# Editing a nanobody against YqfC

The starting design was a 121-residue nanobody modelled against the strands and adjoining loops of the sporulation protein YqfC. All structures and changes in binding described here were computed, not measured.

Target sequence: MGRRKRKNKKEENIQPINLKKKVTDILELPKEVVLNLPMISMLGNEEMHIENYKGILEYDSERIKIYTSNGVLKLEGRGLSLKAMTTEEIVIKGTIFRIEFLI

Starting nanobody: QVQLVESGGGLVQAGGSLRLSCAASGFTGIIPSMGWYRQAPGKQRELVAAINSGGSTLYADFVKGRFTISRGNAKNTVYLQMNSLSVEDTAVYYCATDTRVRLIYGPYDYWGQGTQVTVSS

Structure prediction before any mutation:
């Protein structure tokens, strides 16, 4: 009688959440977890698109700081300004010299 | 507890002007920033202008110098003077504010009900 062999462990399931601060594995996470992360893309060094931001901490033509779920994104440059801002996305234009992640 | 009341919307001819106002109540202390957003049918809600407690302002590119945000003398009141309006400015305009001192601009936690601006050609 026994026909129980169900212990196949083919799961590549994500383990119950131990993903607290070891964020170095974040690229392997399910989509639902990733949706809170900032998504950043650039057109050269003249335009940056940031999705899933949490706010602007500092803003002038030489320096912009953006709050995100995993820290502050600091931009240094010249002629920096806001091209557009929706509730989900910021678009910054200008010449960007330096990008720093303050985690 | 925090309430935002917008006024000043309406129908206006292209090339015309409107002045929107927003009064915040139920807030204790200084509101760090207040702003105006707009949403046209089928589009995302987008920033128009924002002003922080120190008086610095931020405008979206489409404003192109046509609109001016300012704070009133009393209380937590903000205005948006809109000049040279065109049909593309037709939208519901929302006042928004955030009470967190460290953020100087959005996203905002508190929103008004909105006021309709309609620009006819």

Numbering runs sequentially along each chain, without an antibody scheme. In the nanobody's third binding loop, CDR3, Ile104, Tyr105 and Gly106 formed backbone hydrogen bonds with the backbone of target Ile56, flanked by Leu103 and Pro107. Leu58 in CDR2 rested on target Tyr59 and Leu82.

The framework also took part. Its Leu47 and Asp61 paired backbones with target Met85 and Lys83, respectively, and Asp61 formed a salt bridge with target Lys93. Gln44 hydrogen-bonded to target Thr86, and Trp111 lay against target Thr87.

Each candidate was built from and compared with the reference, meaning the best design so far.

## Tyr105Leu

Binder Tyr105, which lay against target Ile56 and Tyr59, became leucine. The variant's predicted engagement with the target faded. No reliable pose emerged, but leucine may cover this patch less well than a broad aromatic ring.

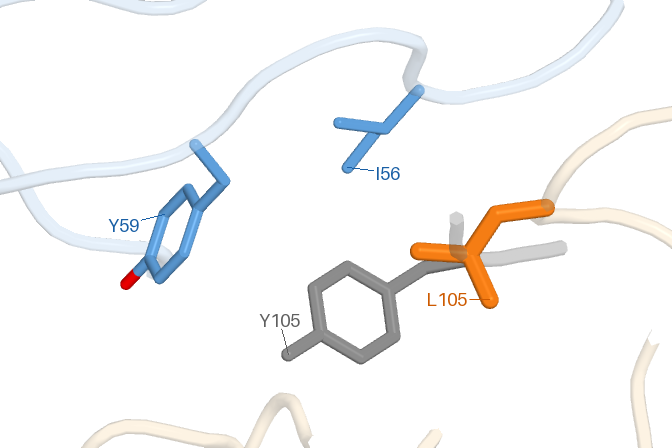
Tyr105Leu beside target Ile56 and Tyr59, with the old side chain gray, the new one orange and target residues blue. Here and below, any dashes link polar atoms that lie close in one sampled model; a bond that most other predictions lack is treated as absent in the text.

## Leu58Phe

Phenylalanine replaced binder Leu58, which touched target Tyr59 and Leu82. This candidate was predicted to associate less readily than the reference. Its placement was uncertain, though a rigid ring may be too bulky here.

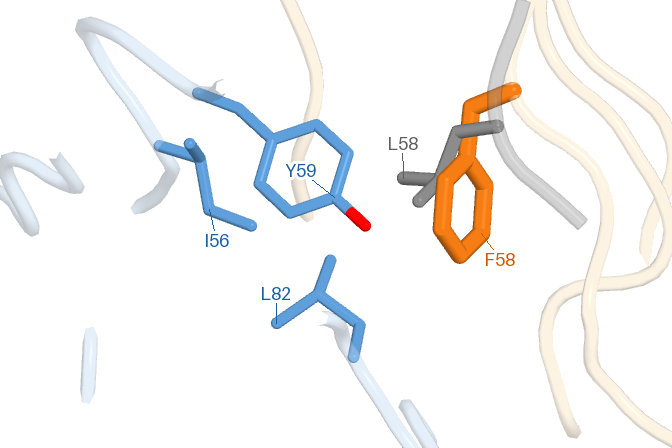
Leu58Phe with target Ile56, Tyr59 and Leu82.

## Gly106Asn

Binder Gly106, a backbone partner of target Ile56, became asparagine. According to the model, the edit likely diminished binding. The new contacts could not be trusted, but adding a side chain may disturb the close approach of the backbones.

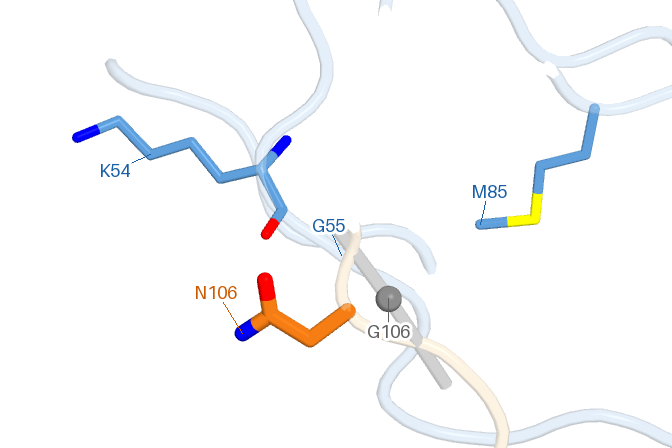
Gly106Asn overlaid on the reference pose, near target Lys54, Gly55 and Met85.

## Gly106Tyr

The same glycine, bonded to target Ile56, became tyrosine. The short version was worse predicted binding. No dependable pose showed why, although the ring may have lacked room.

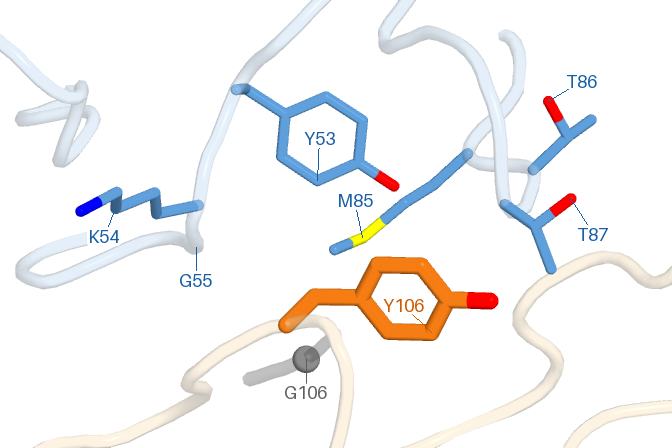
Gly106Tyr among target residues including Tyr53, Lys54 and Met85.

## Pro107Asp

Aspartate replaced binder Pro107, which rested against target Tyr53 and Lys54. The modelled bond with the target was far weaker than in the reference. The geometry was unresolved, but burying a charge may have cost more than the nearby lysine could repay.

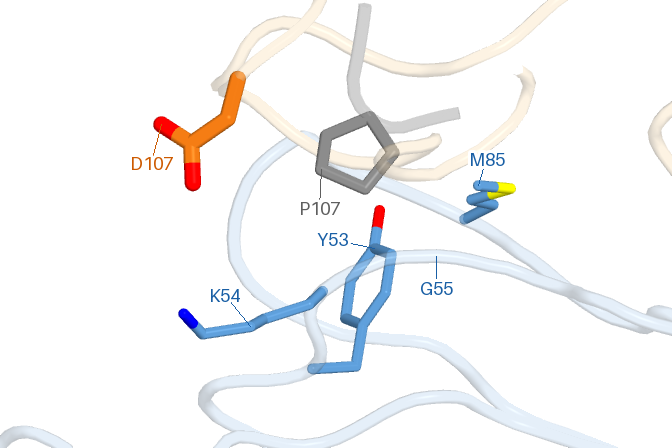
Pro107Asp overlaid on the reference pose, near target Tyr53 and Lys54.

## Gly106Phe

Phenylalanine took the place of binder Gly106 along the backbone of target Ile56. The edit seemed to diminish predicted affinity, and left the pose uncertain. Since tyrosine fared similarly, its hydroxyl was probably not the problem.

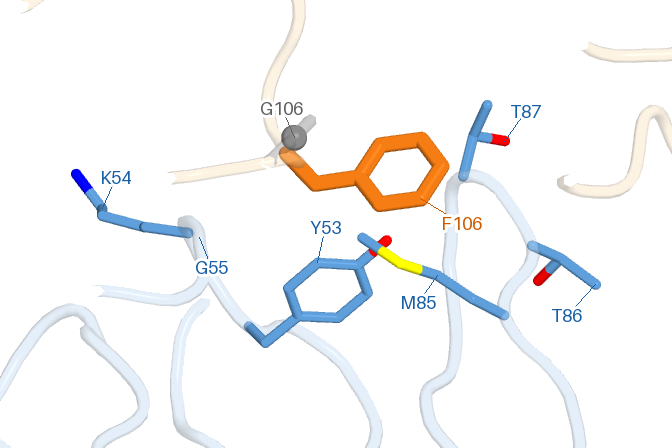
Gly106Phe overlaid on the reference pose, near target Tyr53, Lys54 and Met85.

## Leu103Arg/Tyr105Asn

Binder Leu103, touching target Gly55, Leu57 and Tyr67, became arginine, while Tyr105, against target Ile56 and Tyr59, became asparagine. Predicted engagement faded sharply, with no convincing pose. Polar side chains may suit these largely nonpolar contacts poorly, though this candidate alone could not divide the blame.

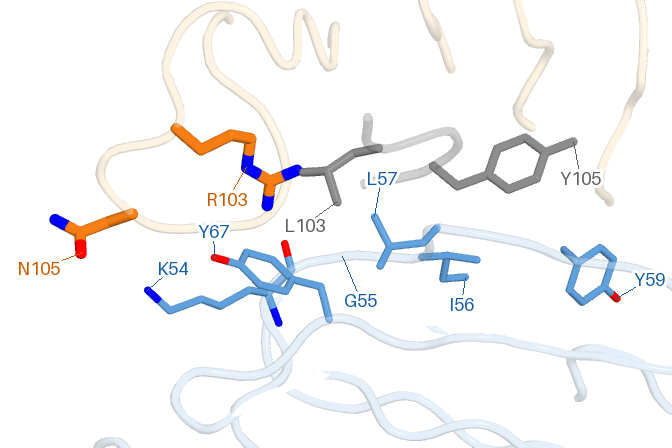
Leu103Arg/Tyr105Asn overlaid on the reference pose, near target Ile56, Leu57, Tyr59 and Tyr67.

## Tyr105Asn

Here asparagine alone replaced binder Tyr105 beside target Ile56 and Tyr59. The variant was expected to associate less readily than the reference. Its contacts were uncertain, but losing the ring again seemed a plausible cause. The drop was smaller than for the pair, suggesting that Leu103Arg had added harm.

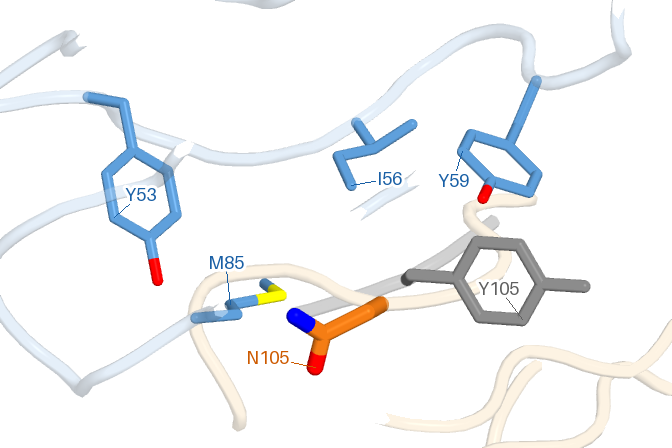
Tyr105Asn overlaid on the reference pose, near target Ile56 and Tyr59.

## Leu58Ile

Binder Leu58, against target Tyr59 and Leu82, became its isomer isoleucine. According to the model, this likely enhanced binding, and the candidate became the reference. Ile58 kept the contact with target Tyr59 but lost Leu82, so the contacts did not explain the gain. Branching nearer the backbone may have suited the local shape.

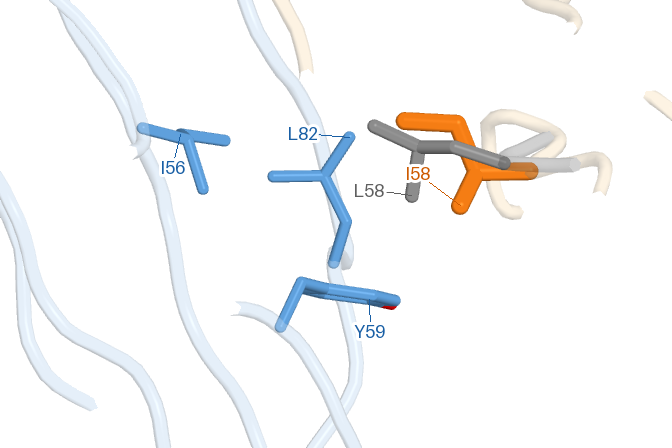
Leu58Ile with target Ile56, Tyr59 and Leu82.

## Tyr105Leu on the Ile58 background

With Ile58 carried forward, leucine again replaced binder Tyr105 at target Ile56 and Tyr59. In short, predicted binding was worse. No pose was secure, but the apparent preference for a ring had survived the CDR2 edit.

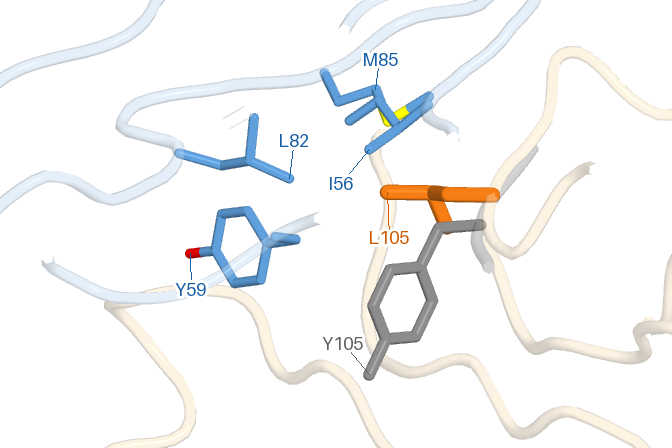
Tyr105Leu with target Ile56, Tyr59, Leu82 and Met85.

## Ile104Trp/Gly106Asp

Binder Ile104, which touched target Leu57 and Glu58, became tryptophan, and Gly106 became aspartate. Both old residues hydrogen-bonded to the backbone of target Ile56. The computed bond with the target was far weaker than in the reference, and the pose was doubtful. Bulk, charge or both may have upset the backbone pairing.

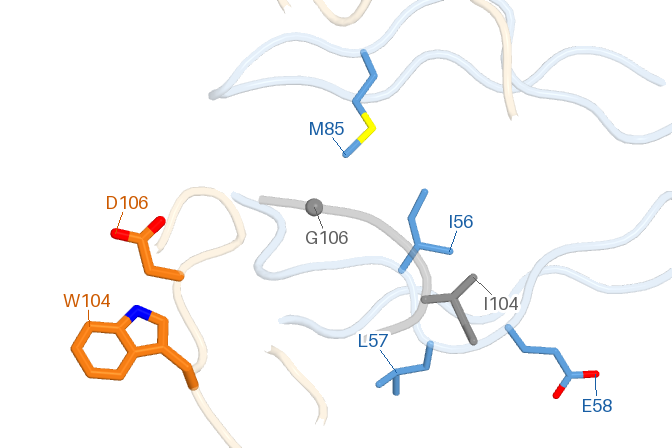
Ile104Trp/Gly106Asp overlaid on the reference pose, near target Ile56, Leu57, Glu58 and Met85.

## Leu103Val

Binder Leu103, now touching target Gly55 and Leu57, was shortened to valine. The edit seemed to enhance predicted affinity and joined Ile58 in the reference. Val103 touched only target Gly55, while binder Arg100 gained a hydrogen bond to the backbone of target Lys54. The smaller side chain may have let the loop settle differently.

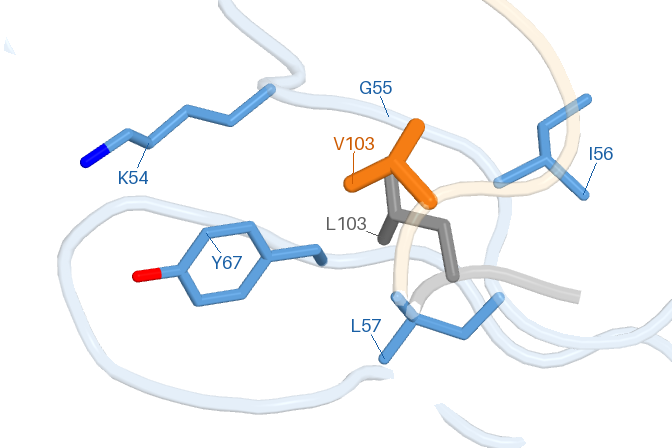
Leu103Val with target Lys54, Gly55, Leu57 and Tyr67.

## Gly106Met

Methionine replaced binder Gly106, still paired with target Ile56. Modelled engagement fell steeply, and the nanobody could not be placed reliably. Even a flexible side chain fared poorly, suggesting tight space or a backbone shape that glycine adopts most easily.

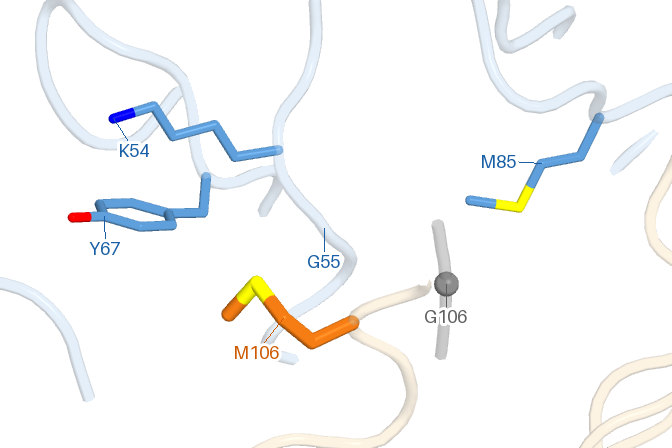
Gly106Met with target Lys54, Gly55, Tyr67 and Met85.

## Val103Ile/Gly106Asp

Binder Val103, against target Gly55, became isoleucine, and Gly106, bonded to target Ile56, became aspartate. The variant was predicted to associate far less readily than the reference. Its geometry was unclear. Earlier candidates made the lost glycine the likelier cause, but neither edit was tested alone.

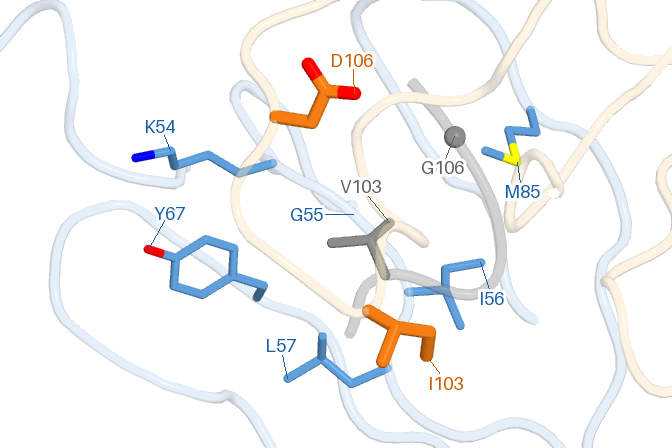
Val103Ile/Gly106Asp overlaid on the reference pose, near target Gly55, Ile56 and Leu57.

## Ile58Met/Gly106Lys

Methionine replaced binder Ile58 at target Tyr59, and lysine replaced Gly106 at target Ile56. By the model's account, the pair likely diminished binding greatly. No trustworthy pose resulted. Losing glycine could again explain the drop, leaving methionine's effect unknown.

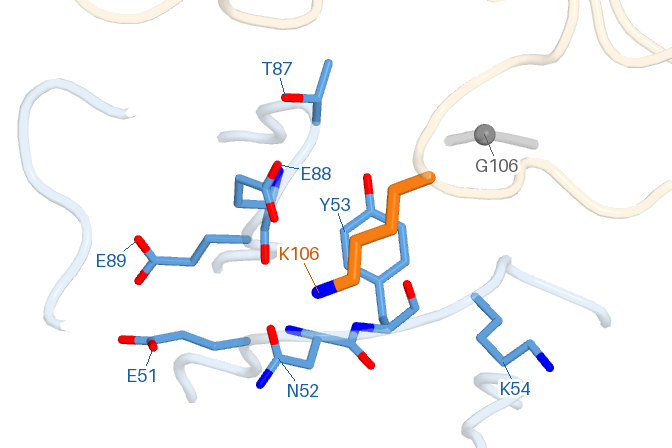
Gly106Lys overlaid on the reference pose, near target Tyr53, Lys54, Thr87 and Glu88.

## Ile104Leu/Pro107Gly

Binder Ile104, touching target Ile56, Leu57 and Glu58, became leucine, while Pro107, against target Tyr53 and Lys54, became glycine. The short version was better predicted binding, and both edits were kept.

Leu104 retained the backbone bond to target Ile56 but rested only on Leu57 and Glu58. Gly107 merely grazed target Tyr53, Lys54 and Gly55, and binder Arg100 lost its bond to Lys54. These contacts did not explain the gain. The loop may have relaxed, but neither edit could be credited separately.

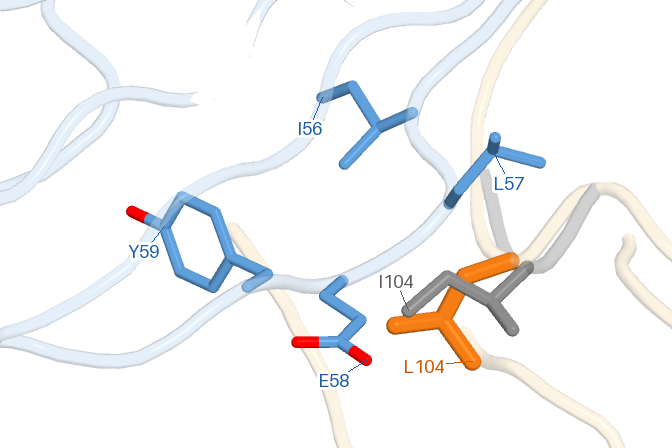
Ile104Leu with target Ile56, Leu57, Glu58 and Tyr59.

## Leu58Ile/Leu103Val/Ile104Leu/Pro107Gly

The best design overall carried these four edits. Its predicted binding was far better than the start's, with moderate confidence in the modelled interface.

Final nanobody: QVQLVESGGGLVQAGGSLRLSCAASGFTGIIPSMGWYRQAPGKQRELVAAINSGGSTIYADFVKGRFTISRGNAKNTVYLQMNSLSVEDTAVYYCATDTRVRVLYGGYDYWGQGTQVTVSS

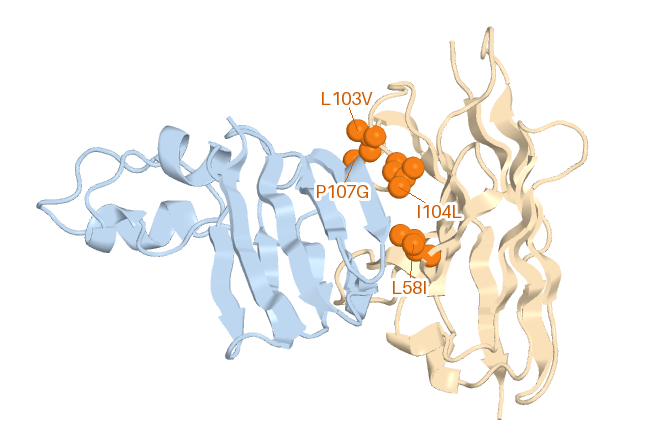
The final complex, with the target pale blue, the binder pale orange and side chains that differ from the start as orange spheres.

## What YqfC wants from a binder

The predictions favored a CDR3 that paired its backbone with target Ile56, through Leu104 and Tyr105 in the final design. The framework supplied another anchor, never edited: Leu47 at target Met85, Asp61 at target Lys83 and Lys93, Gln44 at target Thr86, and Arg45 and Trp111 at target Thr87.

Around these anchors, they favored modest nonpolar side chains on the binder. Isoleucine at 58 ended up against target Tyr59 and Leu82, and valine at 103 against target Gly55 and Leu57. Leucine at 104 and glycine at 107 were favored as a pair. At 105, tyrosine's ring over target Ile56 and Tyr59 outperformed both leucine and asparagine.

The predictions argued against phenylalanine at binder position 58, aspartate at 107 and probably arginine at 103. Most consistently, they favored keeping Gly106, since every candidate that gave it a side chain, whether polar, aromatic, flexible or charged, was expected to bind worse.